User: The target is a head-tail connector protein from Anaerotignum, possibly a single domain of it: MKISDLTIEEVKLFCRAEGEAEEDILFAAIMDAGKQFIQSQTGMSEEEIDTKADLTLAFLMLAADMYENRTYTILTSGKTPNINPAASAIINQYCRIIL

The starting design is a 94-residue minibinder: SSRAEREVNEIIDELARAVERGEPKSIREVLRYLYDAPRDIRRLLKGGGVRDRGLLQRFYDRLRRIVNEMKRQFPDDADIIERFFQINWNAILN

The predicted pose of the binder on its target:
């Protein structure tokens, strides 16, 4: 299961937002943000992250967090959503050590 | 602490009933249940300050039985179900 194989509808299903057609733009942004976040944290390219099935599981969890927290967080604090520890645990396995 | 334990048991009970009734119809729905329940349990345990190893083991044992049933209902997805449960359960311990 690859990130590139996930459709917006599949991500919506995981996020319990199936049938929310008006949120397609939001989910496209969430999916882009999730990919960018994993790349930023791991130092991996988009193509590289697509090769790791574990990162696809982390991606789904990030999307769920951003969907649930972005709406609330945007209204109250303006901060990025808190990352689920399970997603962070996966992503940290692929982090590059520069020093 | 006893309030946190009661609320966690309610989450596990609801998950067990949902799985027993066959409410998740796809692997995506099963994965969502395995995301929600451990996340909600973690929030309750941190909020209540619960660190009792015996209690955590009893919660794990109950969740393990539910996960085994999910794997029986979705045998082609058993490895993904197991991996996703382990990842989300280990996050409770952090």
């Amino acid at each position: 299961m690859k990130i590139s194989d996930l459709t917006i509808e599949e991500v919506k299903l995981f996020c319990r937002a199936e049938g929310e057609a008006e949120e397609d733009i939001l989910f496209a942004a969430i999916m882009d943000a999730g990919k960018q976040f994993i790349q930023s944290q791991t130092g991996m390219s988009e193509e590289e992250i697509d090769t790791k099935a574990d990162l696809t599981l982390a991606f789904l969890m990030l999307a769920a967090d951003m969907y649930e927290n972005r709406t609330y967080t945007i209204l109250t604090s303006g901060k990025t959503p808190n990352i689920n520890p399970a997603a962070s645990a996966i992503i940290n396995q692929y982090c590059r050590i520069i020093l | 602490s006893s309030r946190a334990e009661r609320e966690v048991n309610e989450i596990i009970d609801e998950l067990a009933r949902a799985v027993e009734r066959g409410e998740p119809k796809s692997i995506r729905e099963v994965l969502r249940y395995l995301y929600d329940a451990p996340r909600d349990i973690r929030r309750l345990l941190k909020g209540g300050g619960v660190r009792d190893r015996g209690l955590l083991q009893r919660f794990y044992d109950r969740l393990r039985r539910i996960v085994n049933e999910m794997k029986r209902q979705f045998p082609d997805d058993a490895d993904i179900i197991e991996r996703f449960f382990q990842i989300n359960w280990n996050a409770i311990l952090n």

Where do they meet?

Reply: The site is mostly helical. The target presents a hydrophobic patch, including Phe14, Leu57, Met61, Ala86 and Ile90, bordered by charged residues such as Glu10, Arg16, Asp54, Asp65 and Glu68. The binder covers it with helices 2 and 4. All structures and binding effects here are computed, so however plausible, they remain predictions. Each variant is compared with the baseline, the best design so far.

User: What does leucine in place of the binder's Ser2 do?

Reply: The modelled interaction stays about the same. Neither side chain makes lasting contact with the target from this spot in helix 1.

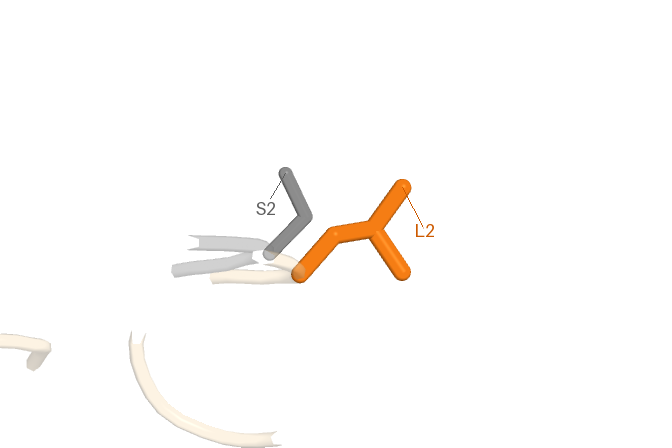
Leucine in place of Ser2, with the old side chain gray and the new one orange; target residues, blue in these close-ups, are too distant to appear here. Each close-up shows one of several predicted models, with close polar atoms joined by dashes; the description keeps to bonds found in a majority of the models.

User: And alanine in place of Phe84, in helix 4?

Reply: It comes out about level in the prediction, though its placement on the target is uncertain. Phenylalanine lies against the target's Phe14, Leu57 and Met61, so those contacts don't explain why removing the ring costs so little.

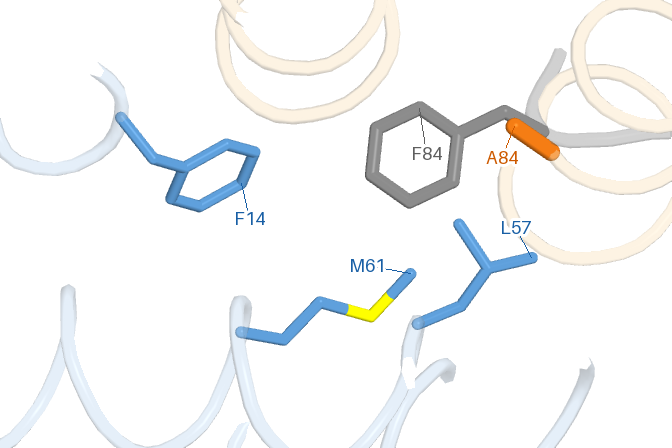
Alanine in place of Phe84, with target Phe14, Leu57 and Met61.

User: What about asparagine in place of Asp36, in helix 2?

Reply: That is a predicted loss, with no reliable binding arrangement. Aspartate forms a salt bridge with the target's Arg16 but also sits near the like-charged Glu68. Asparagine is similar in size and neutral, which suggests the attraction is worth more than relief from the repulsion.

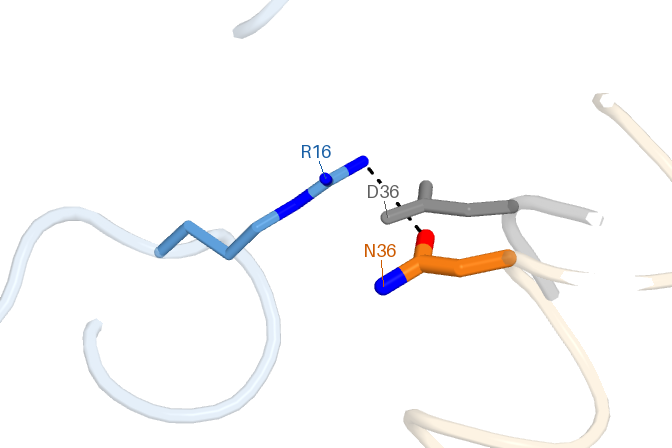
Asparagine in place of Asp36, with target Arg16.

User: Isoleucine in place of Leu31, in the same helix?

Reply: The modelled interaction gets weaker, and the binder's position becomes uncertain. Leucine rests on the target's Phe14. Isoleucine is also hydrophobic but branches next to the backbone, which may fit that ring less well and is less favorable in a helix.

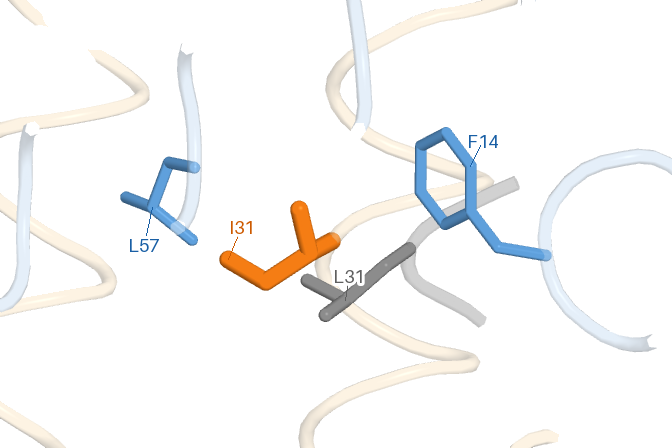
Isoleucine in place of Leu31, with target Phe14 and Leu57.

User: How about lysine in place of Arg42, together with isoleucine in place of Phe84?

Reply: The pair comes out behind in the prediction. In the baseline, Arg42 in helix 2 leans on the target's Pro85, and Phe84 covers the hydrophobic patch. The variant has no dependable structure to compare, and either change could be responsible.

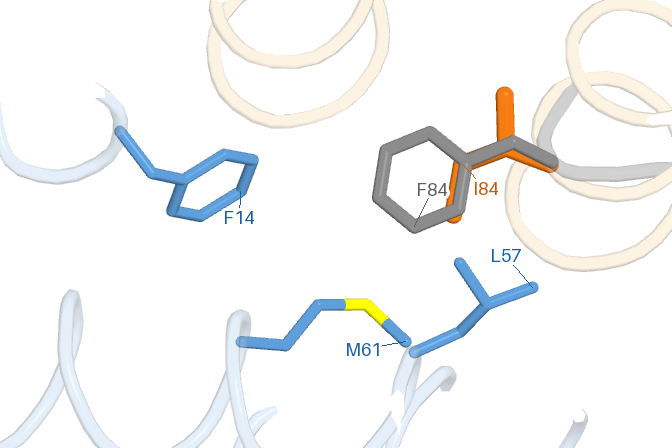
Isoleucine in place of Phe84, laid onto the earlier design's pose, with target Phe14, Leu57 and Met61.

User: Valine in place of Ile87, in helix 4?

Reply: This is predicted to stabilize the complex, and it becomes the baseline. Valine keeps isoleucine's contacts with the target's Ala86 and Ile90. Meanwhile, the binder's Ile80 now meets target Leu57, and its Arg83 hydrogen-bonds to target Gln93. Being one carbon smaller, valine may let the helix settle closer.

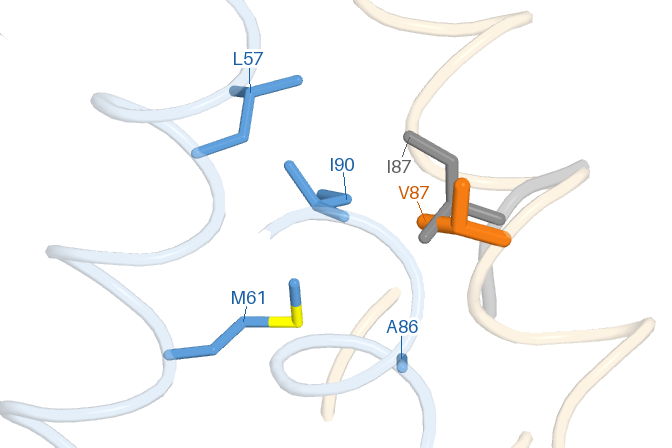
Valine in place of Ile87, with target Leu57, Met61, Ala86 and Ile90.

User: Leucine in place of the neighboring Asn88?

Reply: A large predicted loss follows, with no clear placement for the binder. Asparagine only grazes the target's Met61 and Ala86, too lightly to explain this. Perhaps the position needs polarity or has little room for leucine.

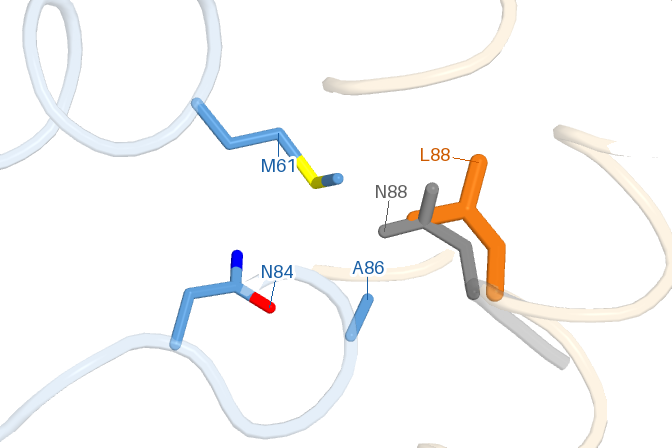
Leucine in place of Asn88, with target Met61, Asn84 and Ala86.

User: Methionine in place of Ile80, also in helix 4?

Reply: There is no real predicted gain or loss, so isoleucine stays. Methionine keeps the contact with the target's Leu57 and also reaches its Met1. Either hydrophobic side chain seems adequate here.

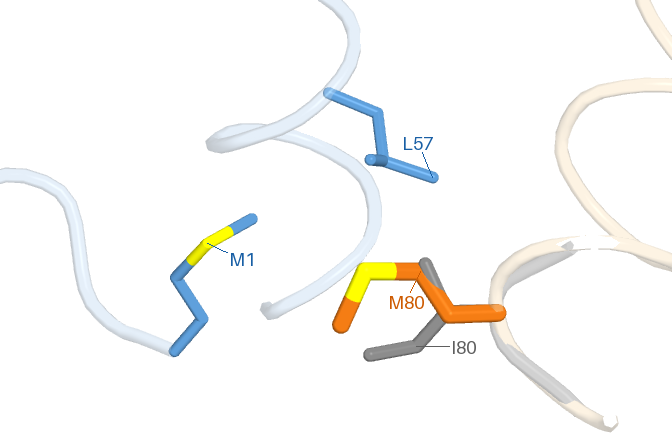
Methionine in place of Ile80, with target Met1 and Leu57.

User: What happens with valine in place of Leu31?

Reply: The modelled interaction gets much weaker, and the geometry of the complex is unresolved. Valine branches early, like isoleucine, and is shorter too. The two results suggest that leucine's shape and reach both matter against the target's Phe14.

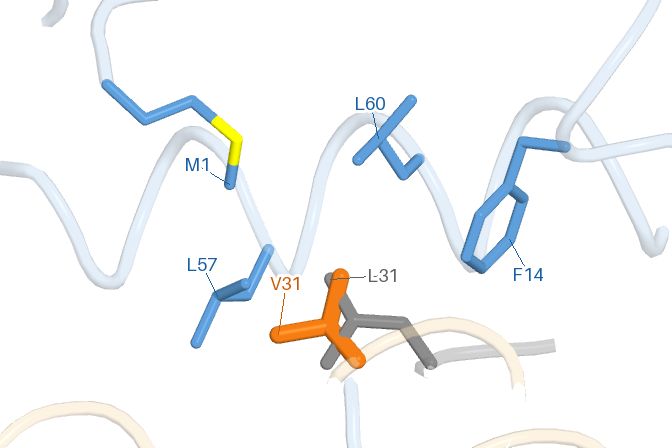
Valine in place of Leu31, with target Met1, Phe14, Leu57 and Leu60.

User: Glutamine in place of Arg64, with methionine in place of Phe84?

Reply: This variant comes out far ahead in the prediction, and both changes join the baseline. Binder position 64, in helix 3, has no persistent target contact before or after. Methionine meets the same target residues as phenylalanine: Phe14, Leu57 and Met61. Its flexible chain may fit them better, but glutamine could also help indirectly, so neither gets the credit alone.

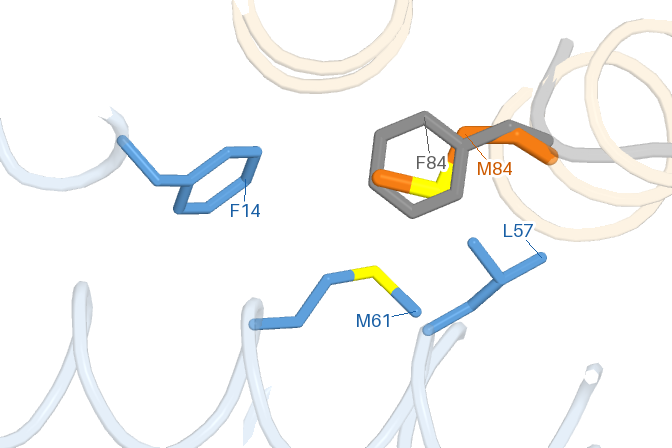
Methionine in place of Phe84, with target Phe14, Leu57 and Met61.

User: On this baseline, how does leucine in place of Asn88 fare?

Reply: It is again predicted to destabilize the complex greatly, leaving the binder's position in doubt. Asparagine here brushes the target's Met61, Asn84 and Ala86. The repeat suggests that the position matters more than these light contacts imply.

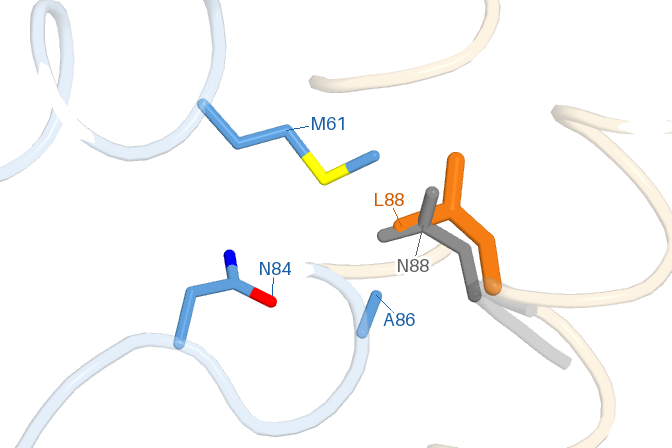
Leucine in place of Asn88 on the updated baseline, with target Met61, Asn84 and Ala86.

User: Leucine in place of Arg32, plus phenylalanine in place of Arg39, both in helix 2?

Reply: Together they bring a large predicted loss and no trustworthy arrangement. Both arginines form salt bridges with the target's Glu68. Arg32 also hydrogen-bonds to the backbone of target Phe14 and lies against that residue and the like-charged Arg16. Hydrophobic replacements cannot make the polar bonds, a likely cause, though the two effects cannot be separated.

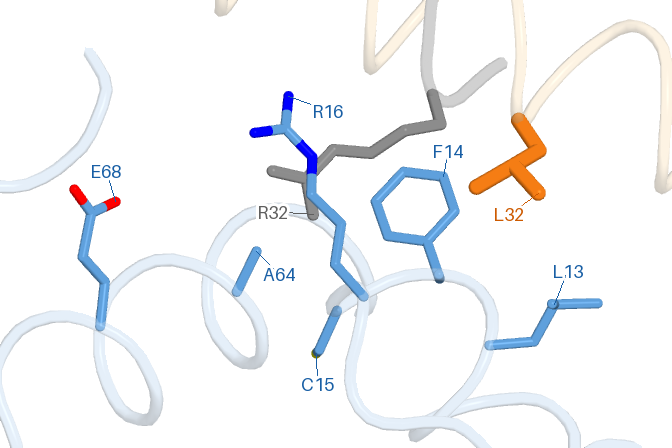
Leucine in place of Arg32, with target Leu13, Phe14, Cys15, Arg16, Ala64 and Glu68.

User: Tyrosine in place of Arg42?

Reply: The prediction is essentially unchanged, so arginine stays. In this baseline it just skims the target's Pro85, and tyrosine finds no regular partner. Elsewhere, the binder's Glu29 picks up target Leu13. Position 42 appears peripheral.

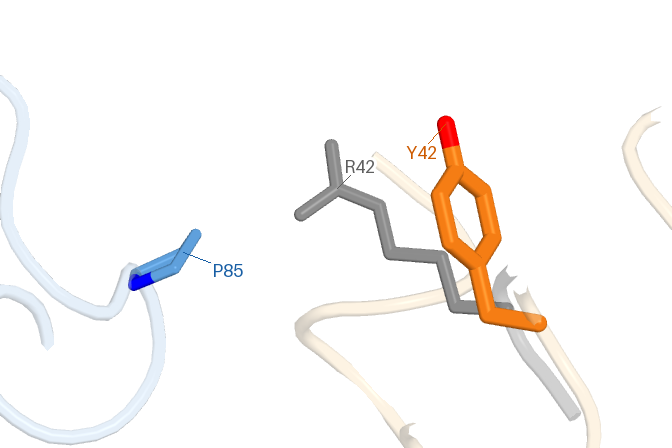
Tyrosine in place of Arg42, with target Pro85.

User: Glutamine in place of Arg39?

Reply: It comes out roughly even in the prediction and is not kept. The salt bridge to the target's Glu68 gives way to a faint contact with its Asn84. That bridge seems dispensable, at least with a polar replacement and with Arg32 still present.

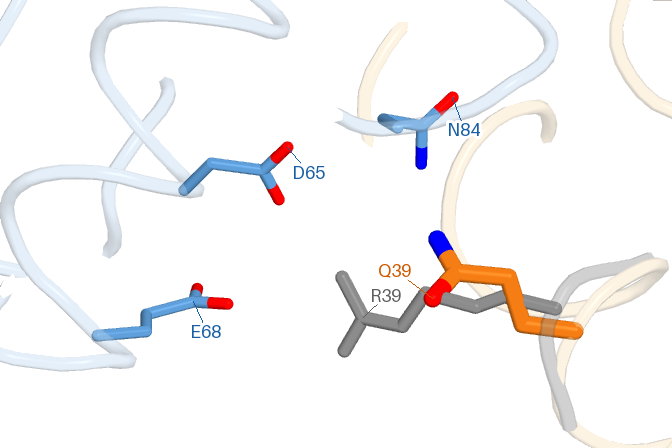
Glutamine in place of Arg39, with target Asp65, Glu68 and Asn84.

User: Isoleucine in place of Tyr35, in helix 2?

Reply: The modelled interaction gets far weaker. Tyrosine lies across the target's Phe14, Met61 and Ala64 and hydrogen-bonds to its Asp65. Isoleucine keeps only Phe14 and Met61, and the binder's Met84 also loses touch with Phe14. The ring's reach and its hydroxyl plausibly suit this border between hydrophobic and acidic surface.

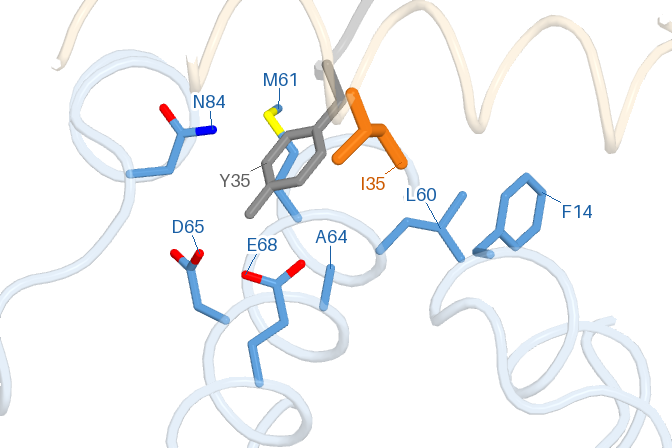
Isoleucine in place of Tyr35, with target Phe14, Leu60, Met61, Ala64, Asp65, Glu68 and Asn84.

User: Histidine in place of Lys46, with leucine in place of Met84?

Reply: The combination falls far behind in the prediction, without a well-defined complex. Lys46, in helix 2, has no sustained target contact, while Met84 sits on the target's Phe14, Leu57 and Met61. That makes leucine the more natural suspect, but it is not tested alone.

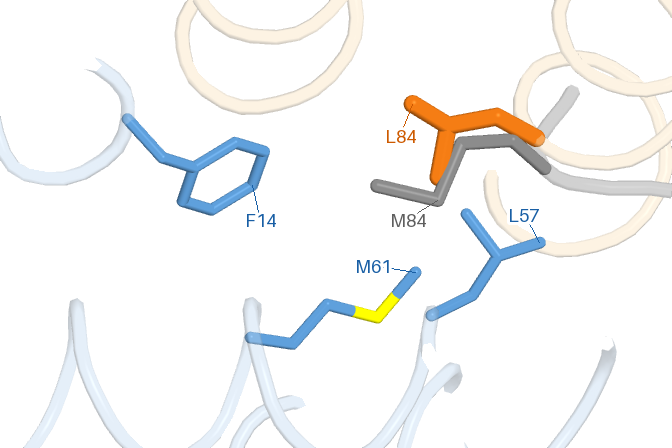
Leucine in place of Met84, with target Phe14, Leu57 and Met61.

User: Isoleucine in place of Arg28, in helix 2?

Reply: That gives a predicted gain and enters the baseline. Arginine lies against the target's Glu10 and forms a salt bridge with it. Isoleucine gives up the bridge but touches Glu10, Leu13 and Phe14, while the binder's Glu29 also meets Leu13. Covering hydrophobic surface is probably worth more here than a charge pair that water competes with.

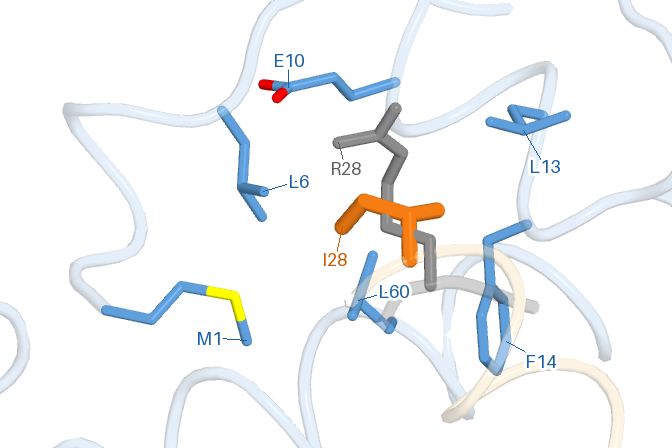
Isoleucine in place of Arg28, with target Met1, Leu6, Glu10, Leu13, Phe14 and Leu60.

User: Glutamate in place of Asp40, in the same helix?

Reply: The modelled interaction holds about steady, so aspartate stays. Neither acid engages the target consistently. Elsewhere, the binder's Tyr35 regains its hydrogen bond to target Asp65, and its Arg83 rests against target Asp54, with no clear benefit.

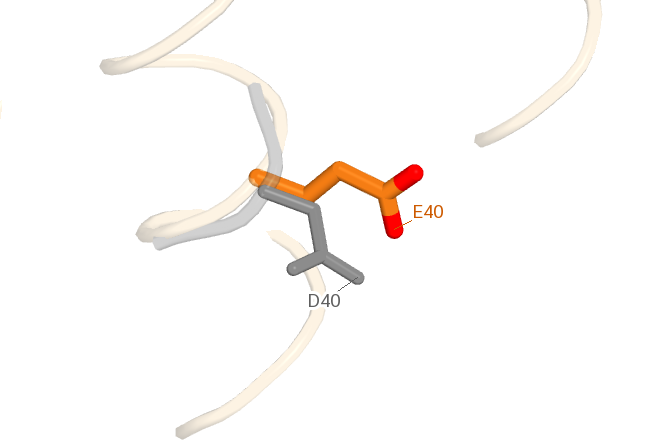
Glutamate in place of Asp40, with no target residue near enough to be drawn.

User: Which design is best overall?

Reply: The one carrying Ile28, Gln64, Met84 and Val87. It comes out far ahead of the start in the prediction, and its interface is modelled with confidence.

Its sequence is: SSRAEREVNEIIDELARAVERGEPKSIIEVLRYLYDAPRDIRRLLKGGGVRDRGLLQRFYDRLQRIVNEMKRQFPDDADIIERMFQVNWNAILN

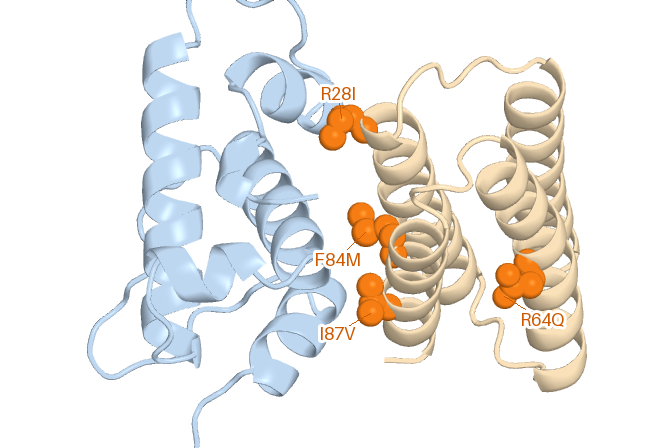
The whole final complex, with the target pale blue, the binder pale orange and the side chains that differ from the start as orange spheres.

User: So what does this target want from a binder?

Reply: The predictions favor well-fitted hydrophobic cover around the target's Phe14, Leu57 and Met61. On the binder, that means isoleucine at 28, leucine at 31 and tyrosine at 35, with isoleucine or methionine at 80 and a compact valine at 87, against target Ala86 and Ile90. Methionine at 84 is the leading choice, though its support comes only in combination with Gln64.

Around the rim, they favor the binder's Asp36 opposite target Arg16, and keeping Asn88. Arg32 and Arg83 also make polar contacts in the final model, but neither is tested alone. Binder positions 2, 39, 40 and 42 each tolerate the single change tried.

The predictions argue against isoleucine or valine at 31, isoleucine at 35, a neutral amide at 36, leucine at 88, and making 32 and 39 hydrophobic together. Isoleucine and leucine at 84 also call for caution, since each appears only in a pair that comes out behind.